# Tuning a minibinder against a Hymenobacter STAS domain

The target, a STAS domain-containing protein from Hymenobacter: MLPESYLLLLTPGPPKDPESALDFSLGCAYRSGKPAVWVDCELVNALSTESTRALWSYHRKLQEEHKQLVVVHASDELKQNLLHWQTGPNLCFAPTLIDAAWHSGLRLVA

The starting design, an 82-residue minibinder: NEEEEASEGYFPVLSVDIGKDPLDIEIEAPSFSSKEQLEKALKVLLSNLEALAKAAGEKLKFSEEEIKELAEKLFEEQEANQ

Folding the sequences together gives this model.
Amino acid sequence: MLPESYLLLLTPGPPKDPESALDFSLGCAYRSGKPAVWVDCELVNALSTESTRALWSYHRKLQEEHKQLVVVHASDELKQNLLHWQTGPNLCFAPTLIDAAWHSGLRLVA
Amino acid sequence: NEEEEASEGYFPVLSVDIGKDPLDIEIEAPSFSSKEQLEKALKVLLSNLEALAKAAGEKLKFSEEEIKELAEKLFEEQEANQ
């Protein structure tokens, strides 16, 4: 049984909406009530300062409610950049969605 | 650089609500500029979800044609919600 989660896949290229898509989507994930939010960074190597602040802000909000934010598929460069902007508890990083599911309590069928 | 540069800091986001049922997923694509952009993102997303489903003992598989059709559907839904 998969844990309930809200997965956000970041993609390169300009969005149609001029607002920050990550900030908006993190807000939706937070309000969804899901116990876990997975931010998949496989397709991106960097975040804007605005997106980085949004990520840390929602990480803090989720942790206060005993929920998880997991950053998935982050390159070493992205991890270093995010940690330079650290404003709260350590981010949880996972190399794959399977690892993120382990952080979120997924019971894998063997 | 002007407003165009400011908007380059924004990424299209595929949002997936993963439900209690292992294969009960809902996908939203609210901010994509083109169907091609969305289709590329879906290929990555569905490949990763296939791996996750397999690890959970479920079978989830999408053909290239199914991915293209899903991209068209989601992009049309994005336009309809504007």
């Amino acid at each position: 049984m998969l844990p309930e989660s809200y997965l956000l896949l970041l993609t390169p290229g300009p969005p149609k909406d001029p607002e920050s898509a990550l900030d908006f989507s993190l807000g939706c994930a937070y309000r969804s009530g899901k116990p876990a939010v997975w931010v998949d960074c496989e397709l991106v190597n960097a975040l804007s300062t605005e997106s980085t602040r949004a990520l840390w802000s929602y990480h803090r909000k989720l942790q206060e409610e005993h929920k998880q934010l997991v950053v998935v598929h982050a390159s070493d460069e992205l991890k270093q950049n995010l940690l330079h902007w650290q404003t709260g508890p350590n981010l949880c990083f996972a190399p794959t969605l399977i690892d993120a599911a382990w952080h979120s309590g997924l019971r894998l069928v063997a | 650089n002007e407003e165009e540069e400011a908007s380059e800091g924004y990424f299209p986001v595929l949002s997936v609500d993963i439900g209690k049922d292992p294969l009960d997923i809902e996908i939203e694509a609210p901010s994509f500029s083109s169907k091609e952009q969305l289709e590329k993102a879906l290929k990555v997303l569905l490949s990763n979800l296939e791996a996750l489903a397999k690890a959970a003992g479920e079978k989830l598989k999408f053909s290239e044609e199914e991915i293209k059709e899903l991209a068209e559907k989601l992009f049309e839904e994005q336009e309809a919600n504007q």

The site centres on the target's strand from Ser5 to Leu10, which pairs with the binder's first strand. The binder's second helix lies alongside, over target Trp38, Glu42, Leu43, Leu97 and Ile98, while its loops meet the target's loop from Thr11 to Ser20.

All structures and binding effects here are computed, not measured. Each step mutates the parent sequence, meaning the best design so far.

## Step 1

How does Val44→Asp + Leu45→Gly + Leu52→Lys fare against the parent sequence?

Result: Far worse, by prediction. These helix residues originally cover target Leu43, Leu7, and the Leu2/Trp38/Ile98 patch, respectively. The variant cannot be placed reliably, so its contacts are unknown. Charges and a glycine probably suit this greasy surface poorly.

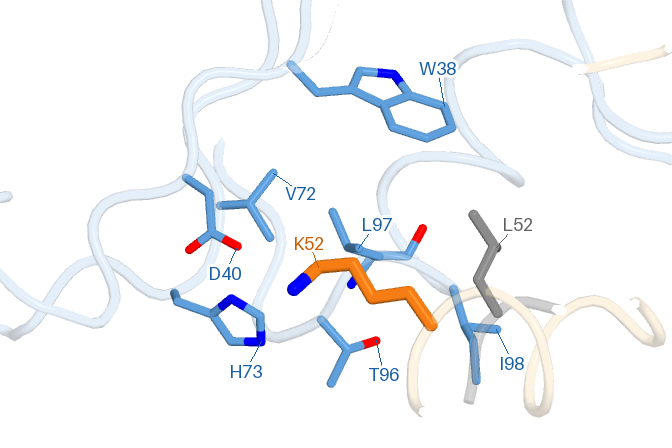
Leu52→Lys, overlaid on the earlier pose near target Trp38 and Ile98, with the old side chain gray, the new one orange and target residues blue. Here and below, any dashes link polar atoms that lie close in one sampled model; the text counts only contacts that most of the models share.

## Step 2

Does Val16→Leu + Ala55→Trp give the target a stronger partner?

Result: No, an equivalent one is predicted. On the binder's strand, Leu16 keeps valine's backbone hydrogen bond and packing with target Leu7. On the helix, Trp55 reaches beyond target Ile98 to Ala101 and Trp102, but the added contact brings no net gain.

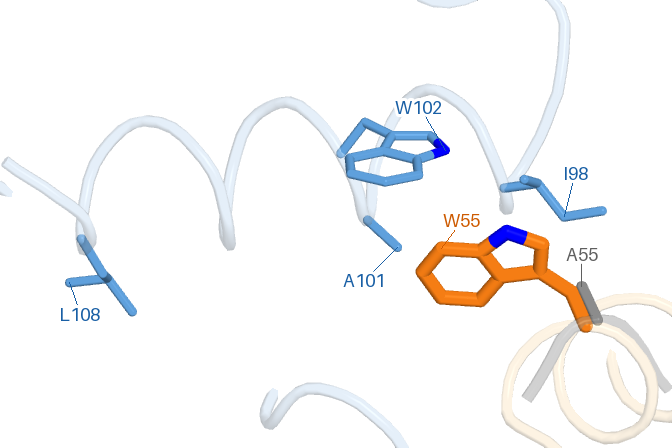
Ala55→Trp beside target Ile98, Ala101 and Trp102.

## Step 3

If Ile18→Val + Pro22→Ser were the only difference, would binding stay the same?

Result: Yes, roughly, in the model. The shorter strand residue Val18 trades target Leu7 and Trp38 for Leu2 and Ser5, keeping its backbone bonds. Loop residue 22 lets go of target Leu2, but binder Leu23 picks it up, perhaps compensating.

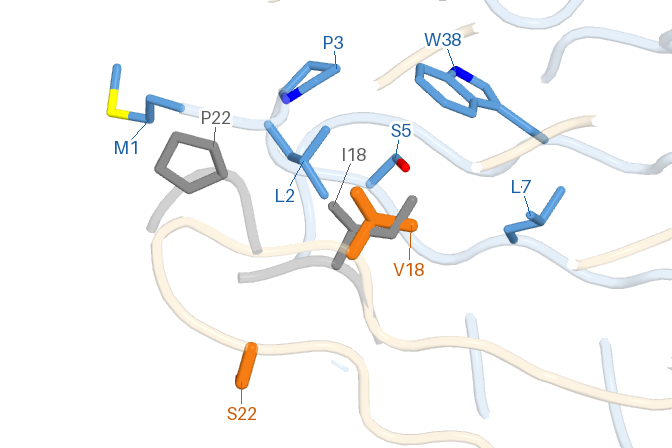
Ile18→Val + Pro22→Ser near target Leu2, Leu7 and Trp38.

## Step 4

What does Tyr10→Ile + Pro30→Phe do to target engagement?

Result: Stronger engagement is predicted, and both mutations carry forward. Binder Tyr10 lay along the target's Pro15–Ser20 loop and hydrogen-bonded to Glu50; isoleucine only grazes that loop. On the second strand, Pro30 made no lasting contact, whereas Phe30 meets target Phe24. That aromatic pairing plausibly helps, though neither mutation is tested alone.

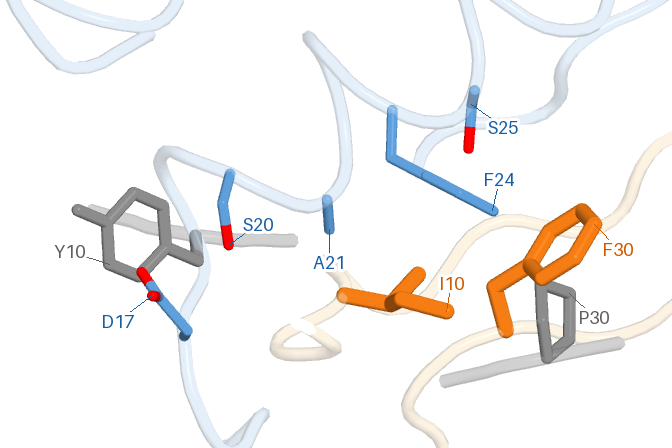
Tyr10→Ile + Pro30→Phe near target Ser20 and Phe24, with the old binder overlaid on the new pose.

## Step 5

Is Ala55→Val + Glu58→Leu likely to harm binding?

Result: No, it is predicted to be neutral. Binder Val55 rests on target Ile98 as alanine did. In the following loop, Glu58 only brushed target Met1, while Leu58 lies against Leu2. Extra hydrophobic bulk here again earns nothing overall.

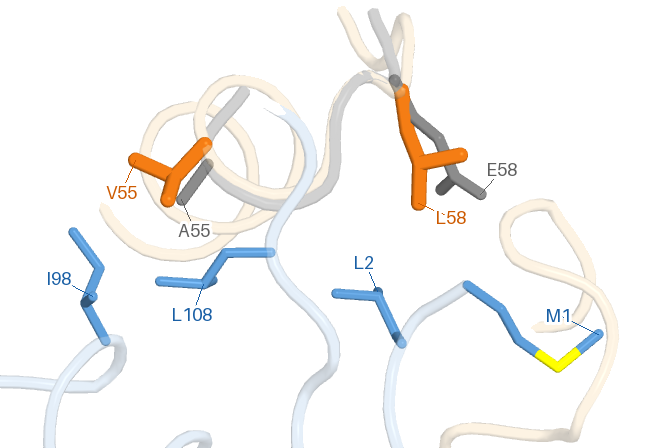
Ala55→Val + Glu58→Leu near target Met1, Leu2 and Ile98.

## Step 6

How does Phe32→Gly + Glu58→Phe compare with the parent sequence?

Result: It is predicted to fare worse. Binder Phe58 settles against target Met1, but glycine removes the loop ring that covered target Thr11. The binder shifts, and its Pro12 loses a backbone bond to Thr11, suggesting that Phe32 helps brace this region.

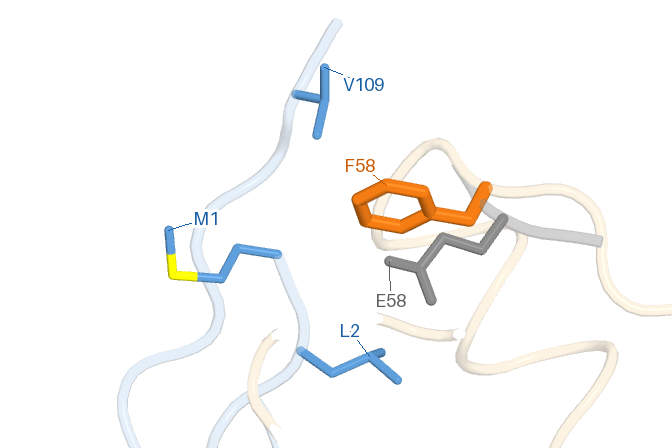
Glu58→Phe near target Met1, Leu2 and Val109.

## Step 7

Would Val16→Ala + Ala56→Ser make a stronger partner?

Result: Yes, by prediction, and both mutations join the parent sequence. Binder Ala16 gives up packing on target Leu7 but keeps the backbone bond. At the helix end, Ala56 packed on target Leu2, while Ser56 lightly touches Met1 through Pro3. Elsewhere, binder Lys20 reaches target Met1 and binder Asn48 bonds to target Asp40. A small side chain at 16 may let the surfaces settle together.

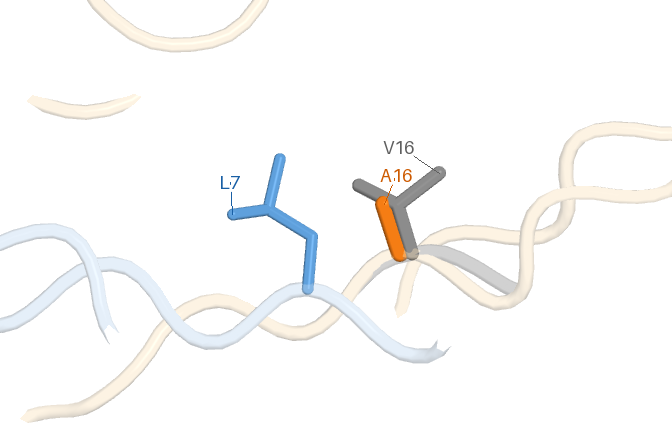
Val16→Ala beside target Leu7.

## Step 8

With Ser15→Ala + Ser47→Arg + Asn48→Lys as the only change, would binding hold steady?

Result: No, it is predicted to increase, and all three carry forward. Strand residue 15 still sits on target Tyr6, and helix residue 47 has no steady contact before or after. Binder Lys48 replaces asparagine's hydrogen bonds to target Asp40 and Glu42 with salt bridges, while still touching Leu97. Matching that acidic pair with a positive charge is the likeliest explanation, though it is not isolated.

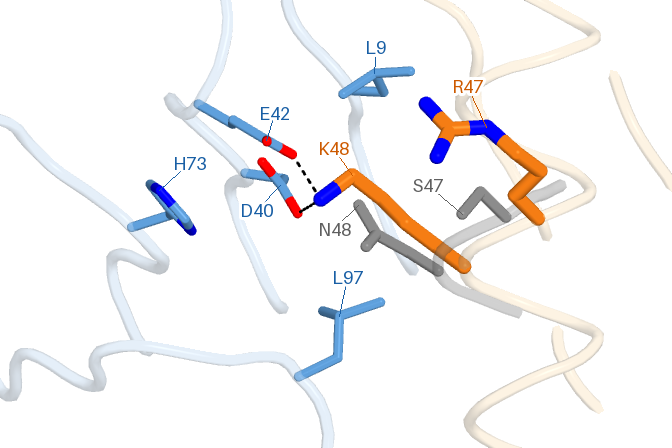
Asn48→Lys + Ser47→Arg near target Asp40, Glu42 and Leu97.

## Step 9

What follows for engagement from Phe32→Ile + Glu58→Arg + Gln78→Val?

Result: Much weaker engagement is predicted. Binder Ile32 only skims target Thr11. In this parent, Glu58 hydrogen-bonds to target Met1's backbone and lies against Met1 and Leu2; arginine loses all of that, perhaps because a positive charge suits the chain's amino end poorly. On the third helix, Val78 drops a faint contact with target Lys16.

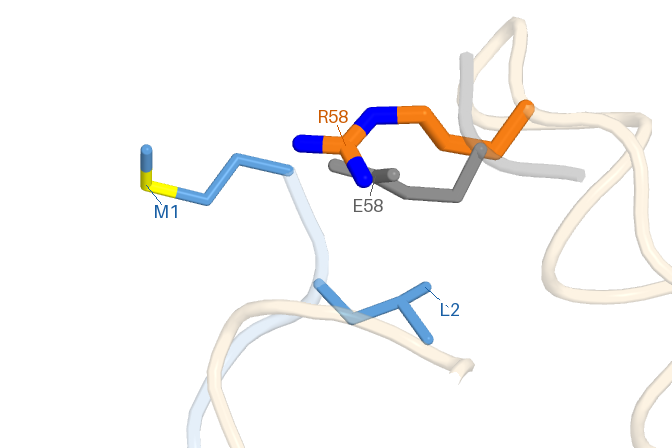
Glu58→Arg near target Met1 and Leu2.

## Step 10

Is Phe32→Tyr + Leu52→Pro + Ser56→Gly likely to be harmful?

Result: Yes, predicted binding weakens. Binder Tyr32 hydrogen-bonds to target Thr11 instead of packing on it. Pro52 leaves target Pro3 and Trp38 for Met1 and Leu2. Gly56 loses the backbone bond to target Met1 and the Leu2 contact that serine makes in this parent. Proline and glycine may also unsettle the helix.

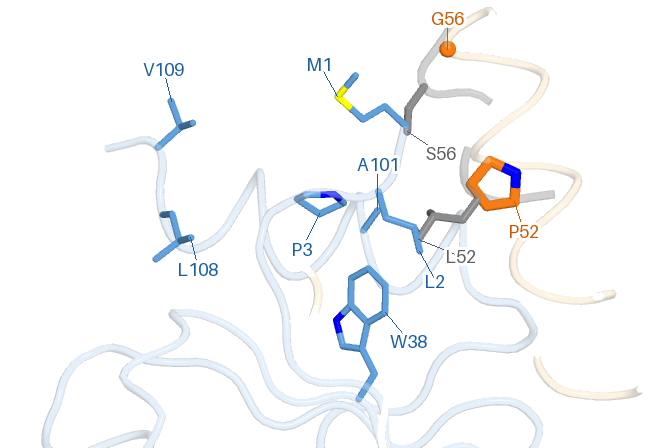
Leu52→Pro + Ser56→Gly near target Met1, Leu2 and Trp38.

## Step 11

How does Leu45→Trp + Lys48→Phe fare?

Result: Far worse than the parent sequence, by prediction. Binder Trp45 touches target Leu7 and Leu9 just as leucine did, though it may crowd them. Phe48 retains target Leu97 but forfeits the salt bridges, probably leaving target Asp40 and Glu42 beside a ring that cannot balance their charge.

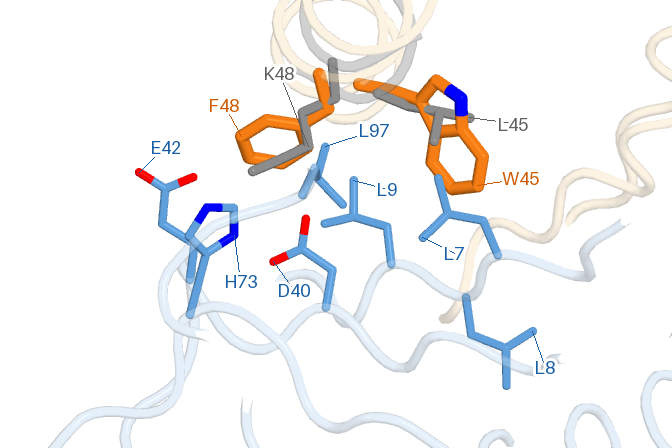
Lys48→Phe + Leu45→Trp near target Leu7, Leu9, Asp40 and Glu42.

## Step 12

Does Val13→Gly + Ala55→Pro offer the target a stronger partner?

Result: No, a much weaker one is predicted. Binder Val13 fits against target Leu8 and Ala21; glycine loses both and makes a floppier strand. Pro55 loses alanine's contact with target Ile98 and its backbone bond to Val109. Since tryptophan and valine were tolerated at 55 earlier, any harm there probably reflects proline's backbone.

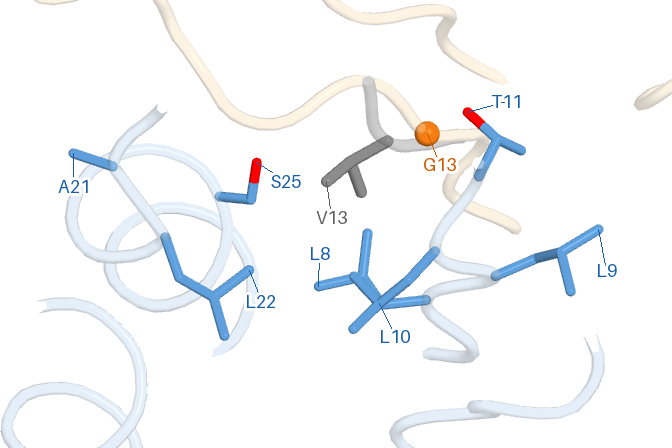
Val13→Gly near target Leu8, Thr11 and Ala21.

## Step 13

If only Glu8→Gln + Leu14→Lys changed, would binding stay the same?

Result: No, predicted binding falls sharply. Loop residue 8 hardly meets the target either way, although neighbouring binder Gly9 loses its backbone bond to target Ser48. Strand residue 14 keeps its bond to target Leu9. These contacts leave the size of the drop unexplained; a charge beside Leu9 may be costly.

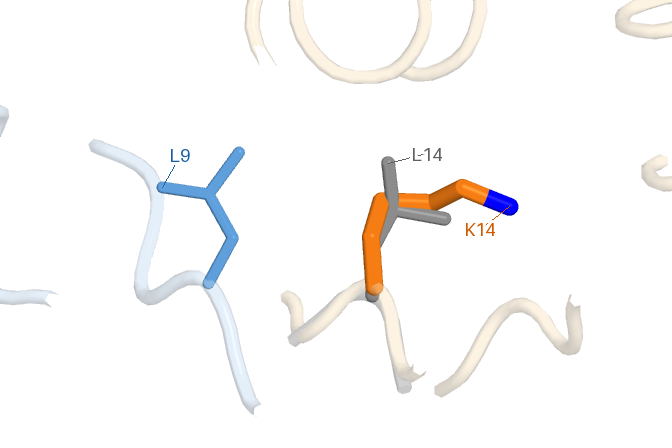
Leu14→Lys beside target Leu9.

## Step 14

What is the consequence of Ala16→Met + Glu58→Ser?

Result: Probably weaker engagement, the model says. Binder Met16 adds packing on target Leu7, while binder Ile18 loses it. Ser58 gives up glutamate's hold on target Met1 and Leu2, perhaps for lack of reach. Either mutation could be responsible.

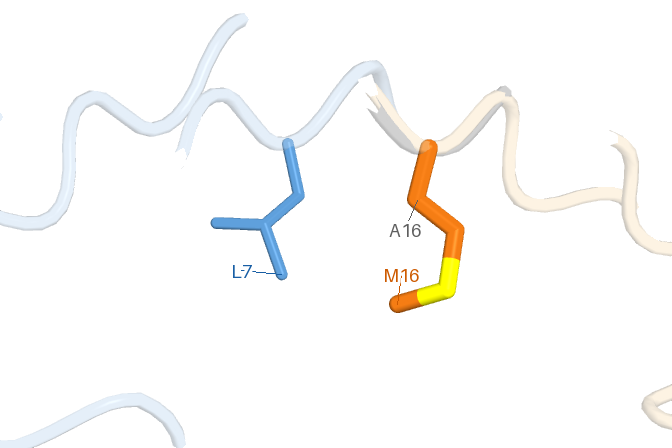
Ala16→Met beside target Leu7.

## Step 15

Is Leu14→Ile + Gln82→Asn likely to hurt?

Result: No, the prediction is neutral. Binder Ile14 keeps the backbone bond to target Leu9 and adds side-chain contact, as suits a hydrophobic, strand-friendly residue. The binder's last residue stays at the fringe of target Lys16 and Asp17.

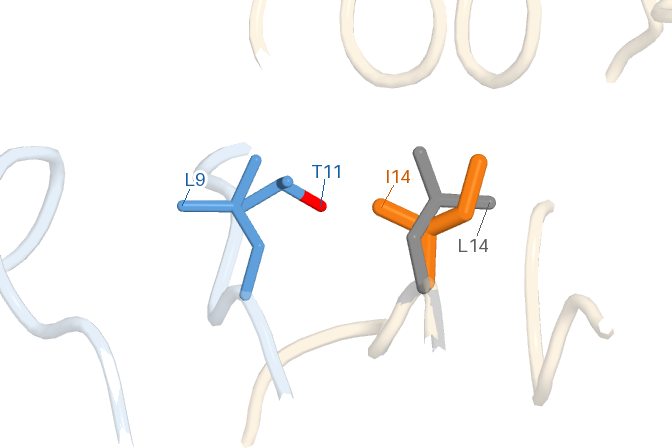
Leu14→Ile near target Leu9 and Thr11.

## Step 16

How does Phe11→Arg + Leu49→His measure up?

Result: Worse, in the prediction. The binder's loop residue Phe11 nestles among target Thr11, Pro12, Val44, Ala46 and Leu47; arginine keeps only Val44, apparently a poor match for this largely nonpolar pocket. Helix residue 49 merely swaps a glancing contact with target Leu7 for one with Leu2.

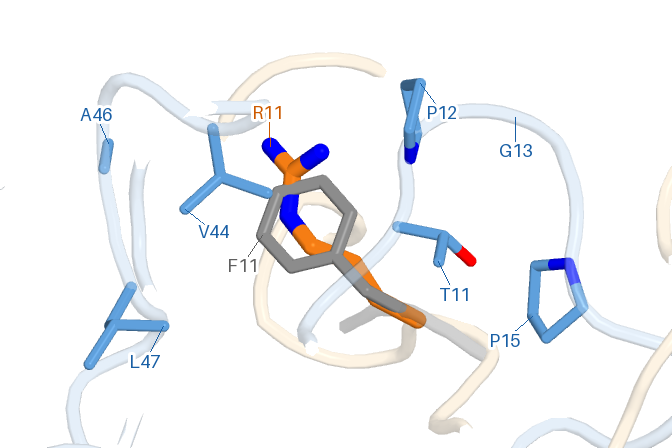
Phe11→Arg among target Pro12, Val44, Ala46 and Leu47.

## Step 17

Does Glu8→Leu + Leu14→Ser + Lys20→Asp make a stronger partner?

Result: No, a weaker one is expected. Binder residue 8 stays peripheral, and Ser14 keeps the backbone bond to target Leu9 but offers little hydrophobic surface. In the loop, Lys20 lay against target Glu4; Asp20 keeps its Met1 and Leu2 contacts but puts a like charge near Glu4, probably causing repulsion.

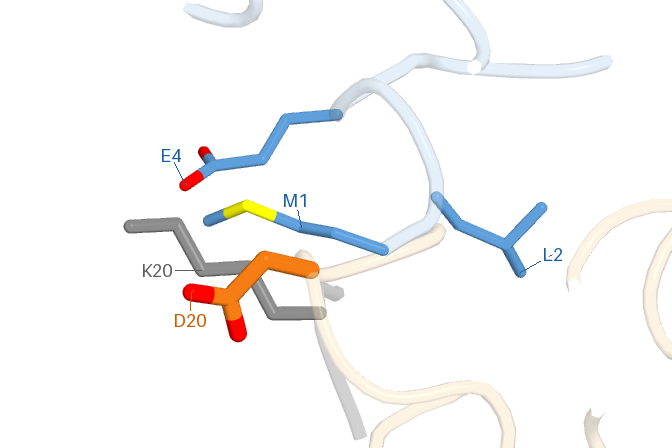
Lys20→Asp near target Met1, Leu2 and Glu4.

## Step 18

If Ala16→Val + Ser56→Ala were the only difference, would binding be unchanged?

Result: No, it is predicted to decrease. This reverses step 7. Binder Val16 regains packing on target Leu7 as binder Ile18 loses it, and Ala56 keeps the backbone bond to target Met1 but loses Leu2. The Ala16/Ser56 pair is thus favored in both directions, though their shares remain unknown.

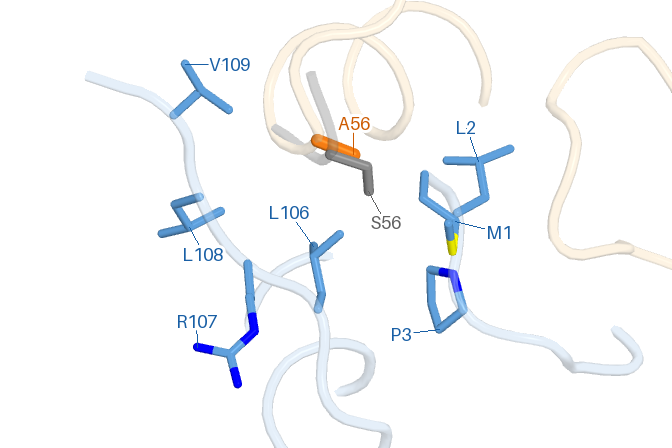
Ser56→Ala near target Met1, Leu2 and Pro3.

## The best design

The best design combines steps 4, 7 and 8. It is predicted to bind far better than the start, with a confidently modelled interface.

Its sequence: NEEEEASEGIFPVLAADIGKDPLDIEIEAFSFSSKEQLEKALKVLLRKLEALAKASGEKLKFSEEEIKELAEKLFEEQEANQ

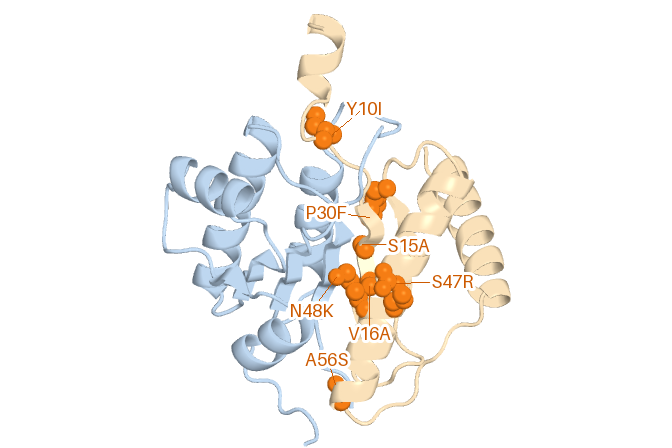
The final complex, with the target pale blue, the binder pale orange and side chains that differ from the start as orange spheres.

## What this target wants

The predictions favor a binder strand whose residues 14, 16 and 18 pair with target Leu9, Leu7 and Ser5. Binder side chains fare best with valine at 13, leucine or isoleucine at 14, and alanine at 16 alongside Ser56. Phenylalanines at 11, 30 and 32 cover the target's Val44 pocket, Phe24 and Thr11, while Val44, Leu45 and Leu52 give the binder's helix a hydrophobic face.

Charges are favored where they find a complement: binder Lys48 at target Asp40 and Glu42, Lys20 near target Glu4, and Glu58 at the target's amino end.

The predictions disfavor polar or charged residues on the hydrophobic patches, an acid near target Glu4, and glycine or proline in the contacting strand and helix. Extra bulk at binder position 55 shows no benefit. Because every step combines mutations, these preferences for single positions remain inferences.